Q: The target is a toxin from Pseudomonadota, with this sequence: MHFDRYQLTPLAEADLEEIWVYTLREWSLDQANSYIHDVIDAFEGLKDGSKRGRPTDIRAGYFKYAVGSHVIYFQEQGKNLLVIRVLHGRMDVTRHL

The starting binder is a nanobody, numbered sequentially along its chain: DVQLVESGGGLVQPGGSLRLSCAASGDIFSPIRMGWYRQAPGKQRELVATILFTDLTTYADSVKGRFTISRDNAKNTVYLQMNSLRPEDTAVYYCNAKVVNRNLIVNDYWGQGTLVTVSS

Folding the sequences together gives this model.
């Protein structure tokens, strides 16, 4: 399955910002940029179909894909892929979705 | 501290084009997000476009396909190319930036605004 584009919700944008700032503070600029690049590559792969998400049991119509220590949660909206959240893999997603 | 200076506003005829610039200066380690908002007389300020440090962009529906946001990382500058301008695009355009400073503290900043008037 492939999509024409992907979009981030405001919360997903905030998730990326927080991940980048956290990684910058705890590690380095280079590691923060590299990690975020991996996450963006996952968005692109999900969009073009080279990466496939799995259905989540938490909510009908939601899919997930793991990248690094985080999980991308997304919906399919016709030809648009909507990134809902990017959450740390140890988070309780029922409280954040 | 950080200052945002907008430029490029002015009077233009319907169907014309303008390019807005916003330069950020001061205690900047890195911009996280830069963008443009606008406020027409008697209306609330609304988002026009944003660009993240990742180059991901977001546009208001009313400007999609006509406006393009871009940035120059070396200059801490964001641009808004506005094409096919309409009278309803008339507003004061404000630059906004979320910035990490050299102490790794995150703050938001606003420019003073630049007026865009689209009229015959």
């Amino acid at each position: 399955m492939h999509f024409d584009r992907y979009q981030l919700t405001p919360l997903a944008e905030a998730d990326l910002e927080e991940i980048w700032v956290y990684t910058l503070r705890e590690w380095s600029l280079d590691q923060a940029n590299s990690y975020i690049h991996d996450v963006i590559d996952a968005f692109e792969g999900l969009k073009d179909g080279s990466k496939r998400g799995r259905p989540t049991d938490i909510r009908a119509g939601y899919f997930k894909y793991a990248v690094g220590s985080h999980v991308i949660y997304f919906q399919e909206q016709g030809k648009n892929l909507l990134v809902i959240r990017v959450l740390h893999g140890r988070m309780d997603v029922t409280r954040h979705l | 501290d950080v200052q945002l200076v907008e430029s490029g506003g002015g009077l233009v005829q319907p169907g014309g084009s303008l390019r807005l610039s916003c330069a950020a200066s001061g205690d900047i380690f890195s911009p996280i997000r830069m963008g443009w908002y606008r406020q027409a007389p008697g209306k609330q300020r609304e988002l026009v476009a944003t660009i993240l440090f990742t180059d991901l962009t977001t546009y208001a529906d009313s400007v999609k396909g006509r406006f393009t946001i871009s940035r120059d990382n070396a200059k801490n500058t964001v641009y808004l190319q506005m094409n096919s301008l309409r009278p309803e695009d008339t507003a004061v355009y404000y630059c906004n930036a979320k910035v990490v400073n050299r102490n790794l503290i995150v703050n938001d900043y606003w420019g003073q605004g630049t007026l865009v008037t689209v009229s015959s």

A: Every structure and every change in binding described here is a prediction, not a measurement.

Q: Binder T58, in CDR2, hydrogen-bonds to target E13. What's the binding outcome of T58R?

A: A predicted improvement, so this variant becomes the incumbent. Arginine forms a salt bridge with target E13 and rests against P10. Its reach and positive charge probably suit the glutamate better than a short hydroxyl does.

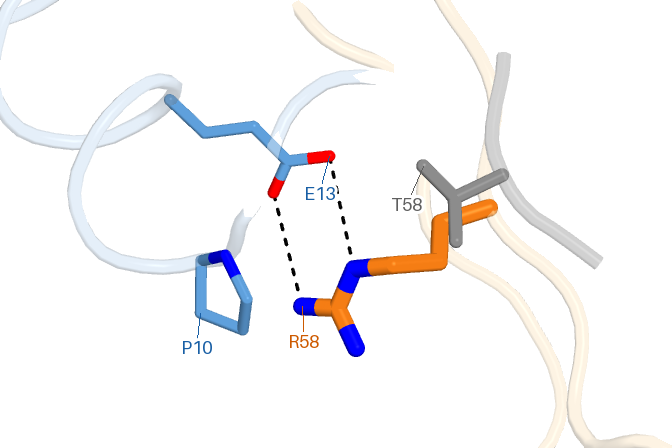
T58R beside target P10 and E13, with the old side chain gray, the new one orange and target residues blue. These views use one predicted model apiece and draw its polar contacts as dashes; some don't hold up in repeat predictions, and the text doesn't count them.

Q: Binder S30, in CDR1, grazes target W20. Briefly: S30G and binding?

A: It impairs predicted binding. Glycine makes no lasting contact with the target. Removing the side chain may cost a little packing and loosen the loop.

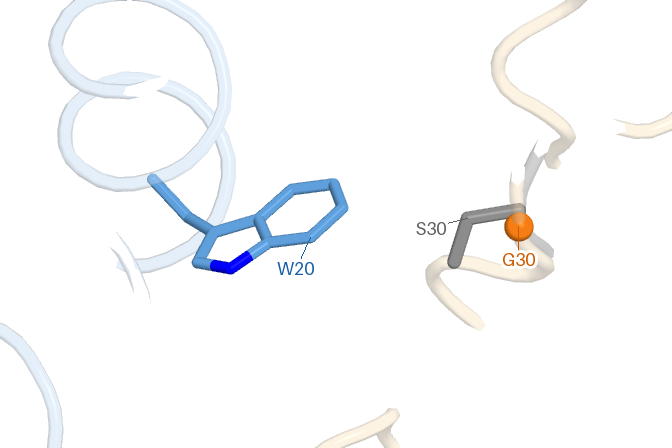
S30G beside target W20.

Q: Binder R58 touches target P10 and pairs with E13. Does R58L gain or lose affinity compared with the incumbent?

A: It loses predicted affinity. Leucine still meets P10 but cannot make the salt bridge. Binder T50 picks up a hydrogen bond to target E13, apparently too little to replace the charge pair.

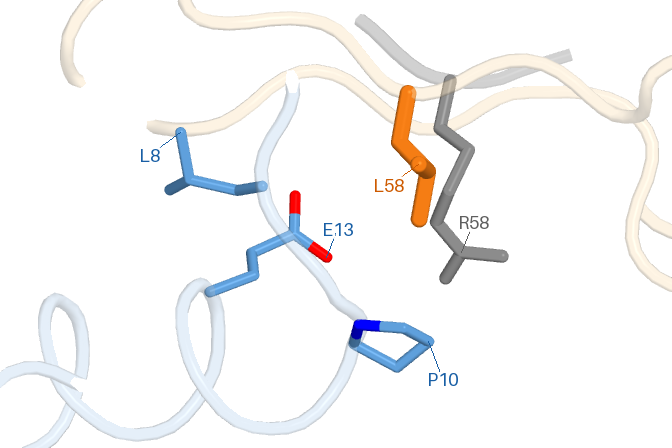
R58L with target L8, P10 and E13.

Q: Does R58P, replacing that same arginine, give better affinity than the incumbent has?

A: No, poorer affinity is expected. Proline only brushes target E13, and binder R33 loses its salt bridge to target E17. Both replacements suggest that the charge at position 58 matters.

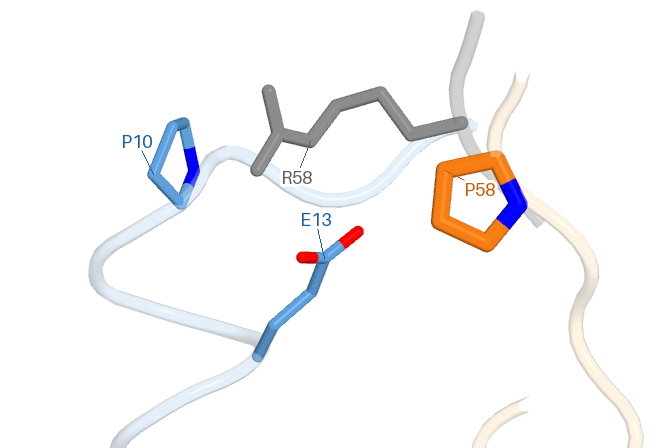
R58P with target P10 and E13.

Q: Binder T54, in CDR2, lies against target I40. What does T54N do to binding?

A: The prediction is a reduction. Asparagine touches target I36 as well as I40, but contacts shift elsewhere: some form, while others go, including binder F29 with target L29 and binder L104 with target L24. A polar amide may sit poorly against two isoleucines.

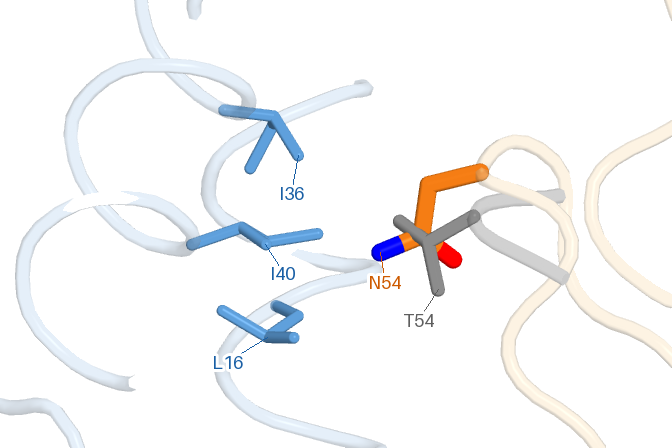
T54N near target L16, I36 and I40.

Q: And T54K, at the same threonine beside target I40?

A: It greatly improves predicted binding and joins T58R in the incumbent. The lysine has no stable target contact, so its own contacts don't explain the gain. Elsewhere, binder I32 and V100 settle against target W20, and V100 also meets target L24, while binder L56 leaves target L8. That repacking may help, as may longer-range attraction to an acidic surface.

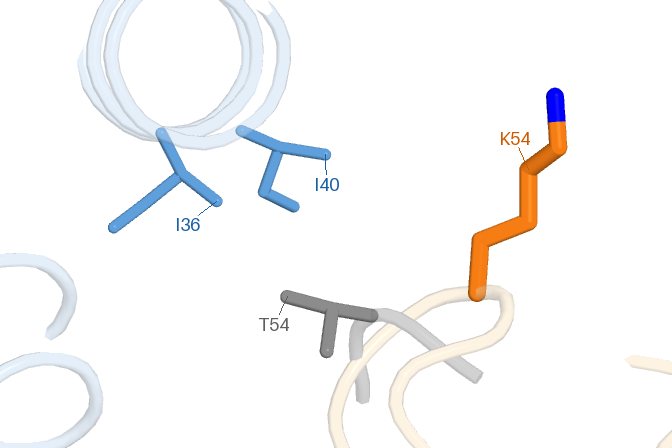
T54K near target I36 and I40.

Q: Binder I32, in CDR1, sits against target E17 and W20. Does I32L gain or lose affinity?

A: Neither; modelled affinity is conserved, and the incumbent keeps isoleucine. Leucine touches the same residues, suggesting that either hydrophobic shape fits.

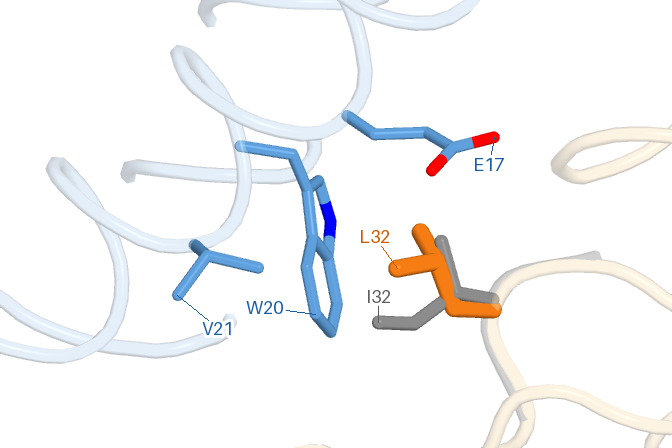
I32L with target E17, W20 and V21.

Q: Binder L56, in CDR2, contacts target Y6 and I40. Does L56I give better affinity?

A: No, about equal predicted affinity, so leucine stays. Isoleucine holds on to target I40 and trades Y6 for L8, plausibly an even exchange within one hydrophobic patch.

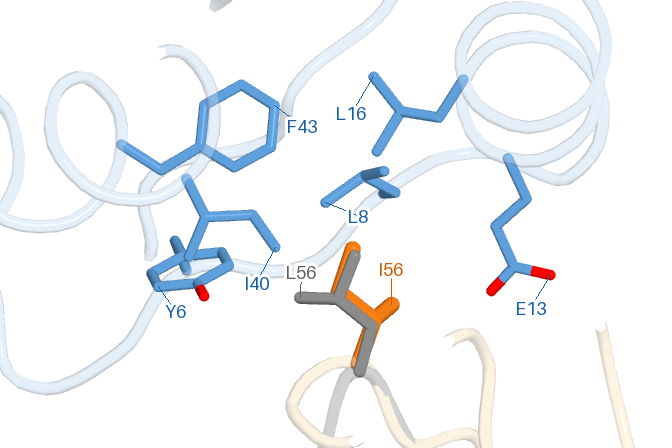
L56I among target Y6, L8, I40 and their neighbors.

Q: Binder S30 touches target W20, binder R33 in CDR1 forms a salt bridge with target E17, and binder T50 in CDR2 skims target E13. What's the outcome of S30A/R33G/T50P?

A: A large reduction in computed binding. Alanine still meets W20, but neither glycine nor proline holds a target contact. The binder shifts its pose, and its F29 leaves target L24 and L29. The missing salt bridge and altered backbone flexibility are plausible causes, though this variant cannot separate them.

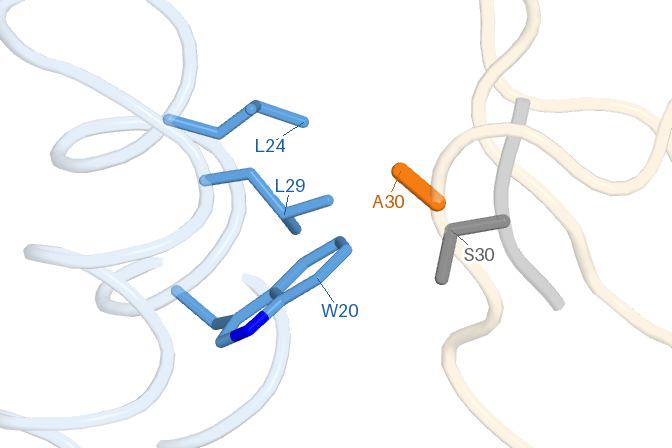
S30A with target W20, L24 and L29.

Q: Back to binder L56, against target Y6 and I40. Briefly: L56R and binding?

A: It severely impairs predicted binding. Arginine keeps both contacts and even hydrogen-bonds to Y6, but packing elsewhere on target L24 and L29 thins. Placing a charge in a hydrophobic patch probably costs more than the hydrogen bond returns.

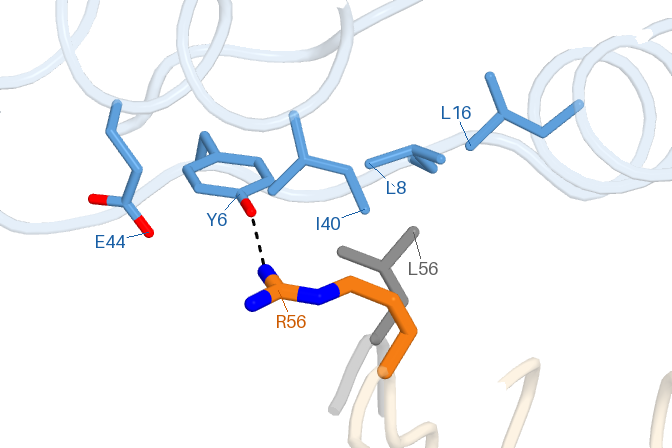
L56R among target Y6, L8, L16, I40 and E44.

Q: Binder R33 pairs with target E17. Does R33F gain or lose affinity?

A: It loses a great deal of predicted affinity. Phenylalanine hardly reaches E17 and has no charge to offer it. With no other contacts changing, the lost salt bridge is the likely cause.

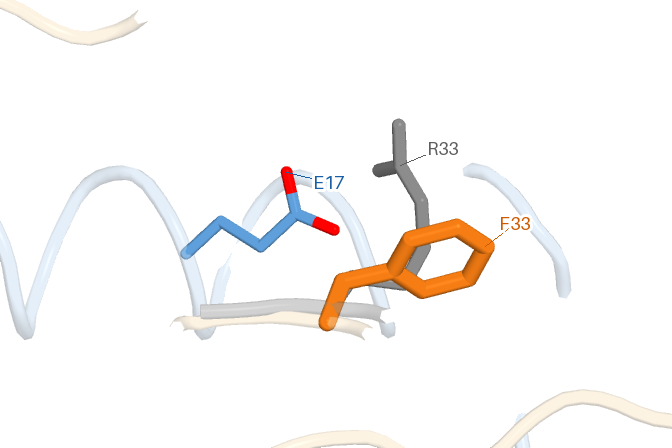
R33F beside target E17.

Q: Binder S30 rests on target W20. Does S30F give better affinity than the incumbent has?

A: No, poorer modelled affinity. Phenylalanine also lies against W20, but binder V100 loses touch with target L24. The ring finds no new partner, and its bulk may disturb nearby packing.

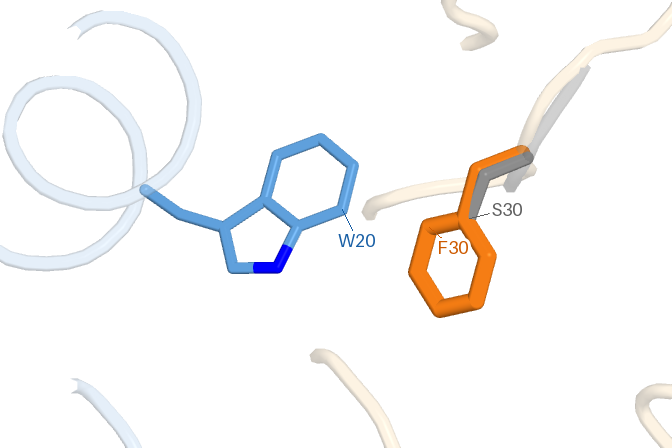
S30F beside target W20.

Q: Binder F29 in CDR1 contacts target L24 and L29, binder D55 in CDR2 has no consistent partner, and binder K98 in CDR3 pairs with target E17. What's the outcome of F29L/D55R/K98R?

A: A predicted improvement, and all three substitutions enter the incumbent. Binder L29 and R98 preserve their predecessors' contacts. Binder R55 forms a salt bridge with target D41, hydrogen-bonds to H37 and lies along H37 and I40. Binder F53 also gains target E17, and binder L56 regains target L8. Reversing a negative charge near D41 is an appealing explanation, but no variant isolates it.

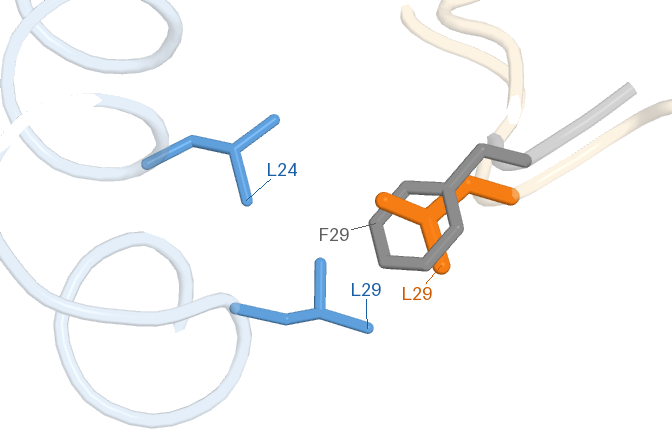
Binder F29L with target L24 and L29.

Q: Binder I32 touches target E17 and W20, and binder L56 touches target Y6, L8 and I40. In CDR3, L104 lies against target L24 and R25, with a backbone hydrogen bond to R25. How does I32L/L56I/L104K affect binding?

A: No appreciable effect is predicted, and the incumbent stands. Binder L32 keeps the same partners, I56 swaps target Y6 for F43, and binder K104 loses target L24 while holding R25. Two conservative substitutions and an intact backbone bond may explain the tolerance.

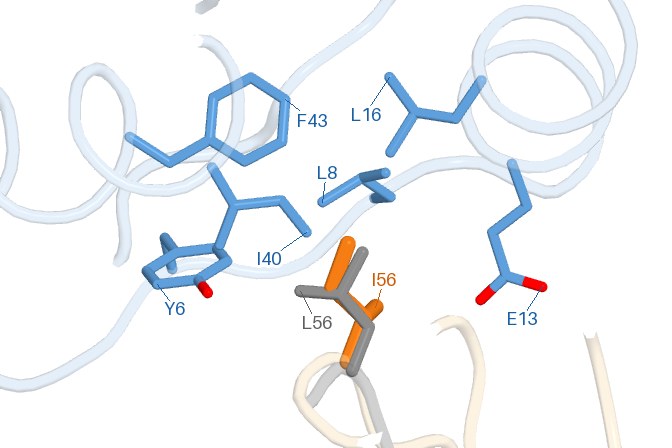
L56I among target Y6, L8, I40, F43 and their neighbors.

Q: Does L56G, removing the binder side chain that meets target Y6, L8 and I40, gain or lose affinity?

A: Predicted affinity falls sharply. Glycine holds none of those contacts, and the neighboring binder arginines, R55 and R58, rearrange theirs. Together with the isoleucine and arginine variants, this suggests that the patch needs hydrophobic bulk.

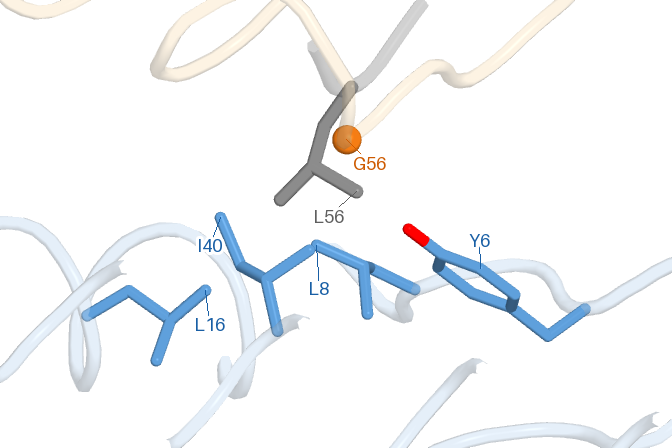
L56G with target Y6, L8, L16 and I40.

Q: Binder L104 contacts target L24 and R25. Does L104K alone give better affinity?

A: No, computed affinity is about equal, so leucine remains. Here lysine touches both residues and retains the backbone hydrogen bond to R25. Its long carbon stem can probably stand in for leucine.

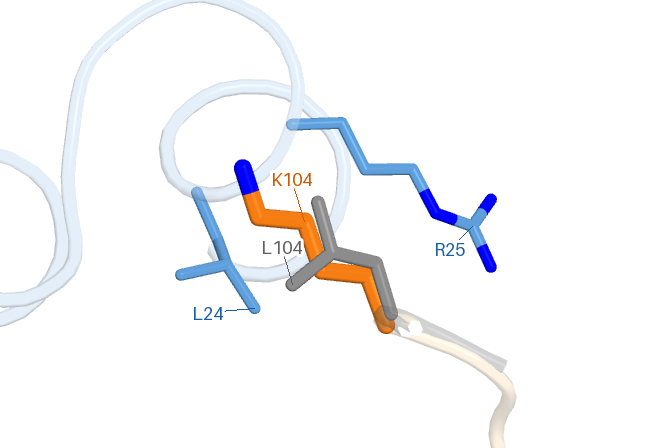
L104K beside target L24 and R25.

Q: Binder S30 touches target W20, binder L52 in CDR2 touches target E13 and E17, and binder V106 in CDR3 touches target V21. What's the outcome of S30R/L52F/V106R?

A: A reduction in predicted binding. Binder R30 stays on W20, F52 meets target E13 and L16, and binder R106 keeps V21 while adding salt bridges to target E17 and E18. However, binder R58 leaves target P10, and binder V100 leaves target L24. Three larger side chains may crowd the interface despite the new charge pairs, though none can be singled out.

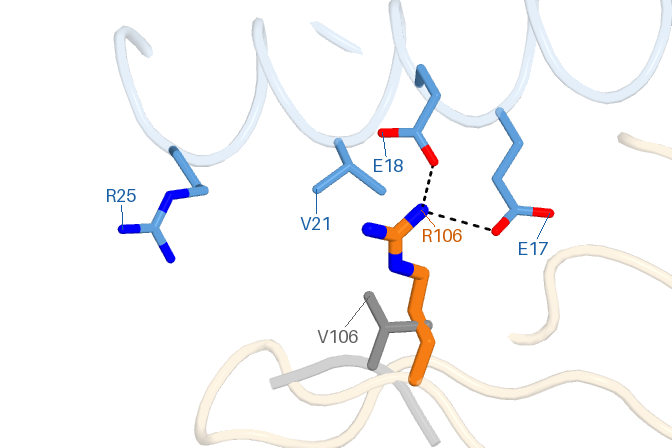
V106R with target E17, E18, V21 and R25.

Q: Binder S30 meets target W20, binder R33 pairs with target E17, and binder L104 meets target L24 and R25. Briefly: S30D/R33M/L104F and binding?

A: It impairs modelled binding. Aspartate touches target W20 and L29, methionine finds no steady partner, and phenylalanine keeps the packing but loses the backbone bond to target R25. Losing the R33 salt bridge probably contributes, given R33F, but the other substitutions may share the cost.

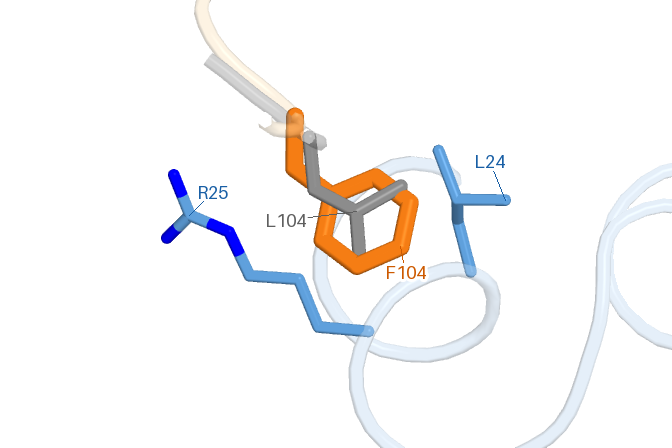
L104F beside target L24 and R25.

Q: Which design comes out best overall?

A: The one carrying F29L/T54K/D55R/T58R/K98R. It is predicted to bind far better than the starting nanobody, and its interface is modelled with confidence.

Its sequence is: DVQLVESGGGLVQPGGSLRLSCAASGDILSPIRMGWYRQAPGKQRELVATILFKRLTRYADSVKGRFTISRDNAKNTVYLQMNSLRPEDTAVYYCNARVVNRNLIVNDYWGQGTLVTVSS

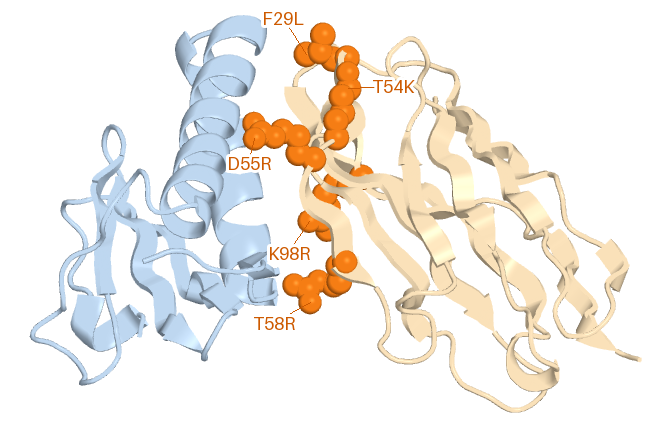
The final complex, with the target pale blue, the binder pale orange and the side chains that differ from the start as orange spheres.

Q: What does this target want from a binder?

A: The predictions favor positive side chains facing its acidic helical residues: binder R58 at target E13, binder R33 and R98 at target E17, and binder R55 at target D41. Single substitutions support R33 and R58, whereas R55 and R98 are supported only as part of a group. Lysine at binder position 54 is strongly favored despite having no steady partner.

They also favor hydrophobic cover around those charges. Binder position 56 needs a side chain like leucine or isoleucine against the patch around target L8 and I40. Binder I32, F53 and V100 surround target W20, while binder L29, L104 and V106 cover the stretch from target V21 to L29. Binder position 32 also accepts leucine, and 104 accepts lysine with its backbone hydrogen bond intact.

The predictions argue against removing the binder's charge at 33 or 58, putting arginine or glycine at 56, using asparagine at 54, or replacing the small serine at 30 with glycine or phenylalanine. An added salt bridge or hydrogen bond does not by itself ensure better predicted binding, particularly when packing is lost elsewhere.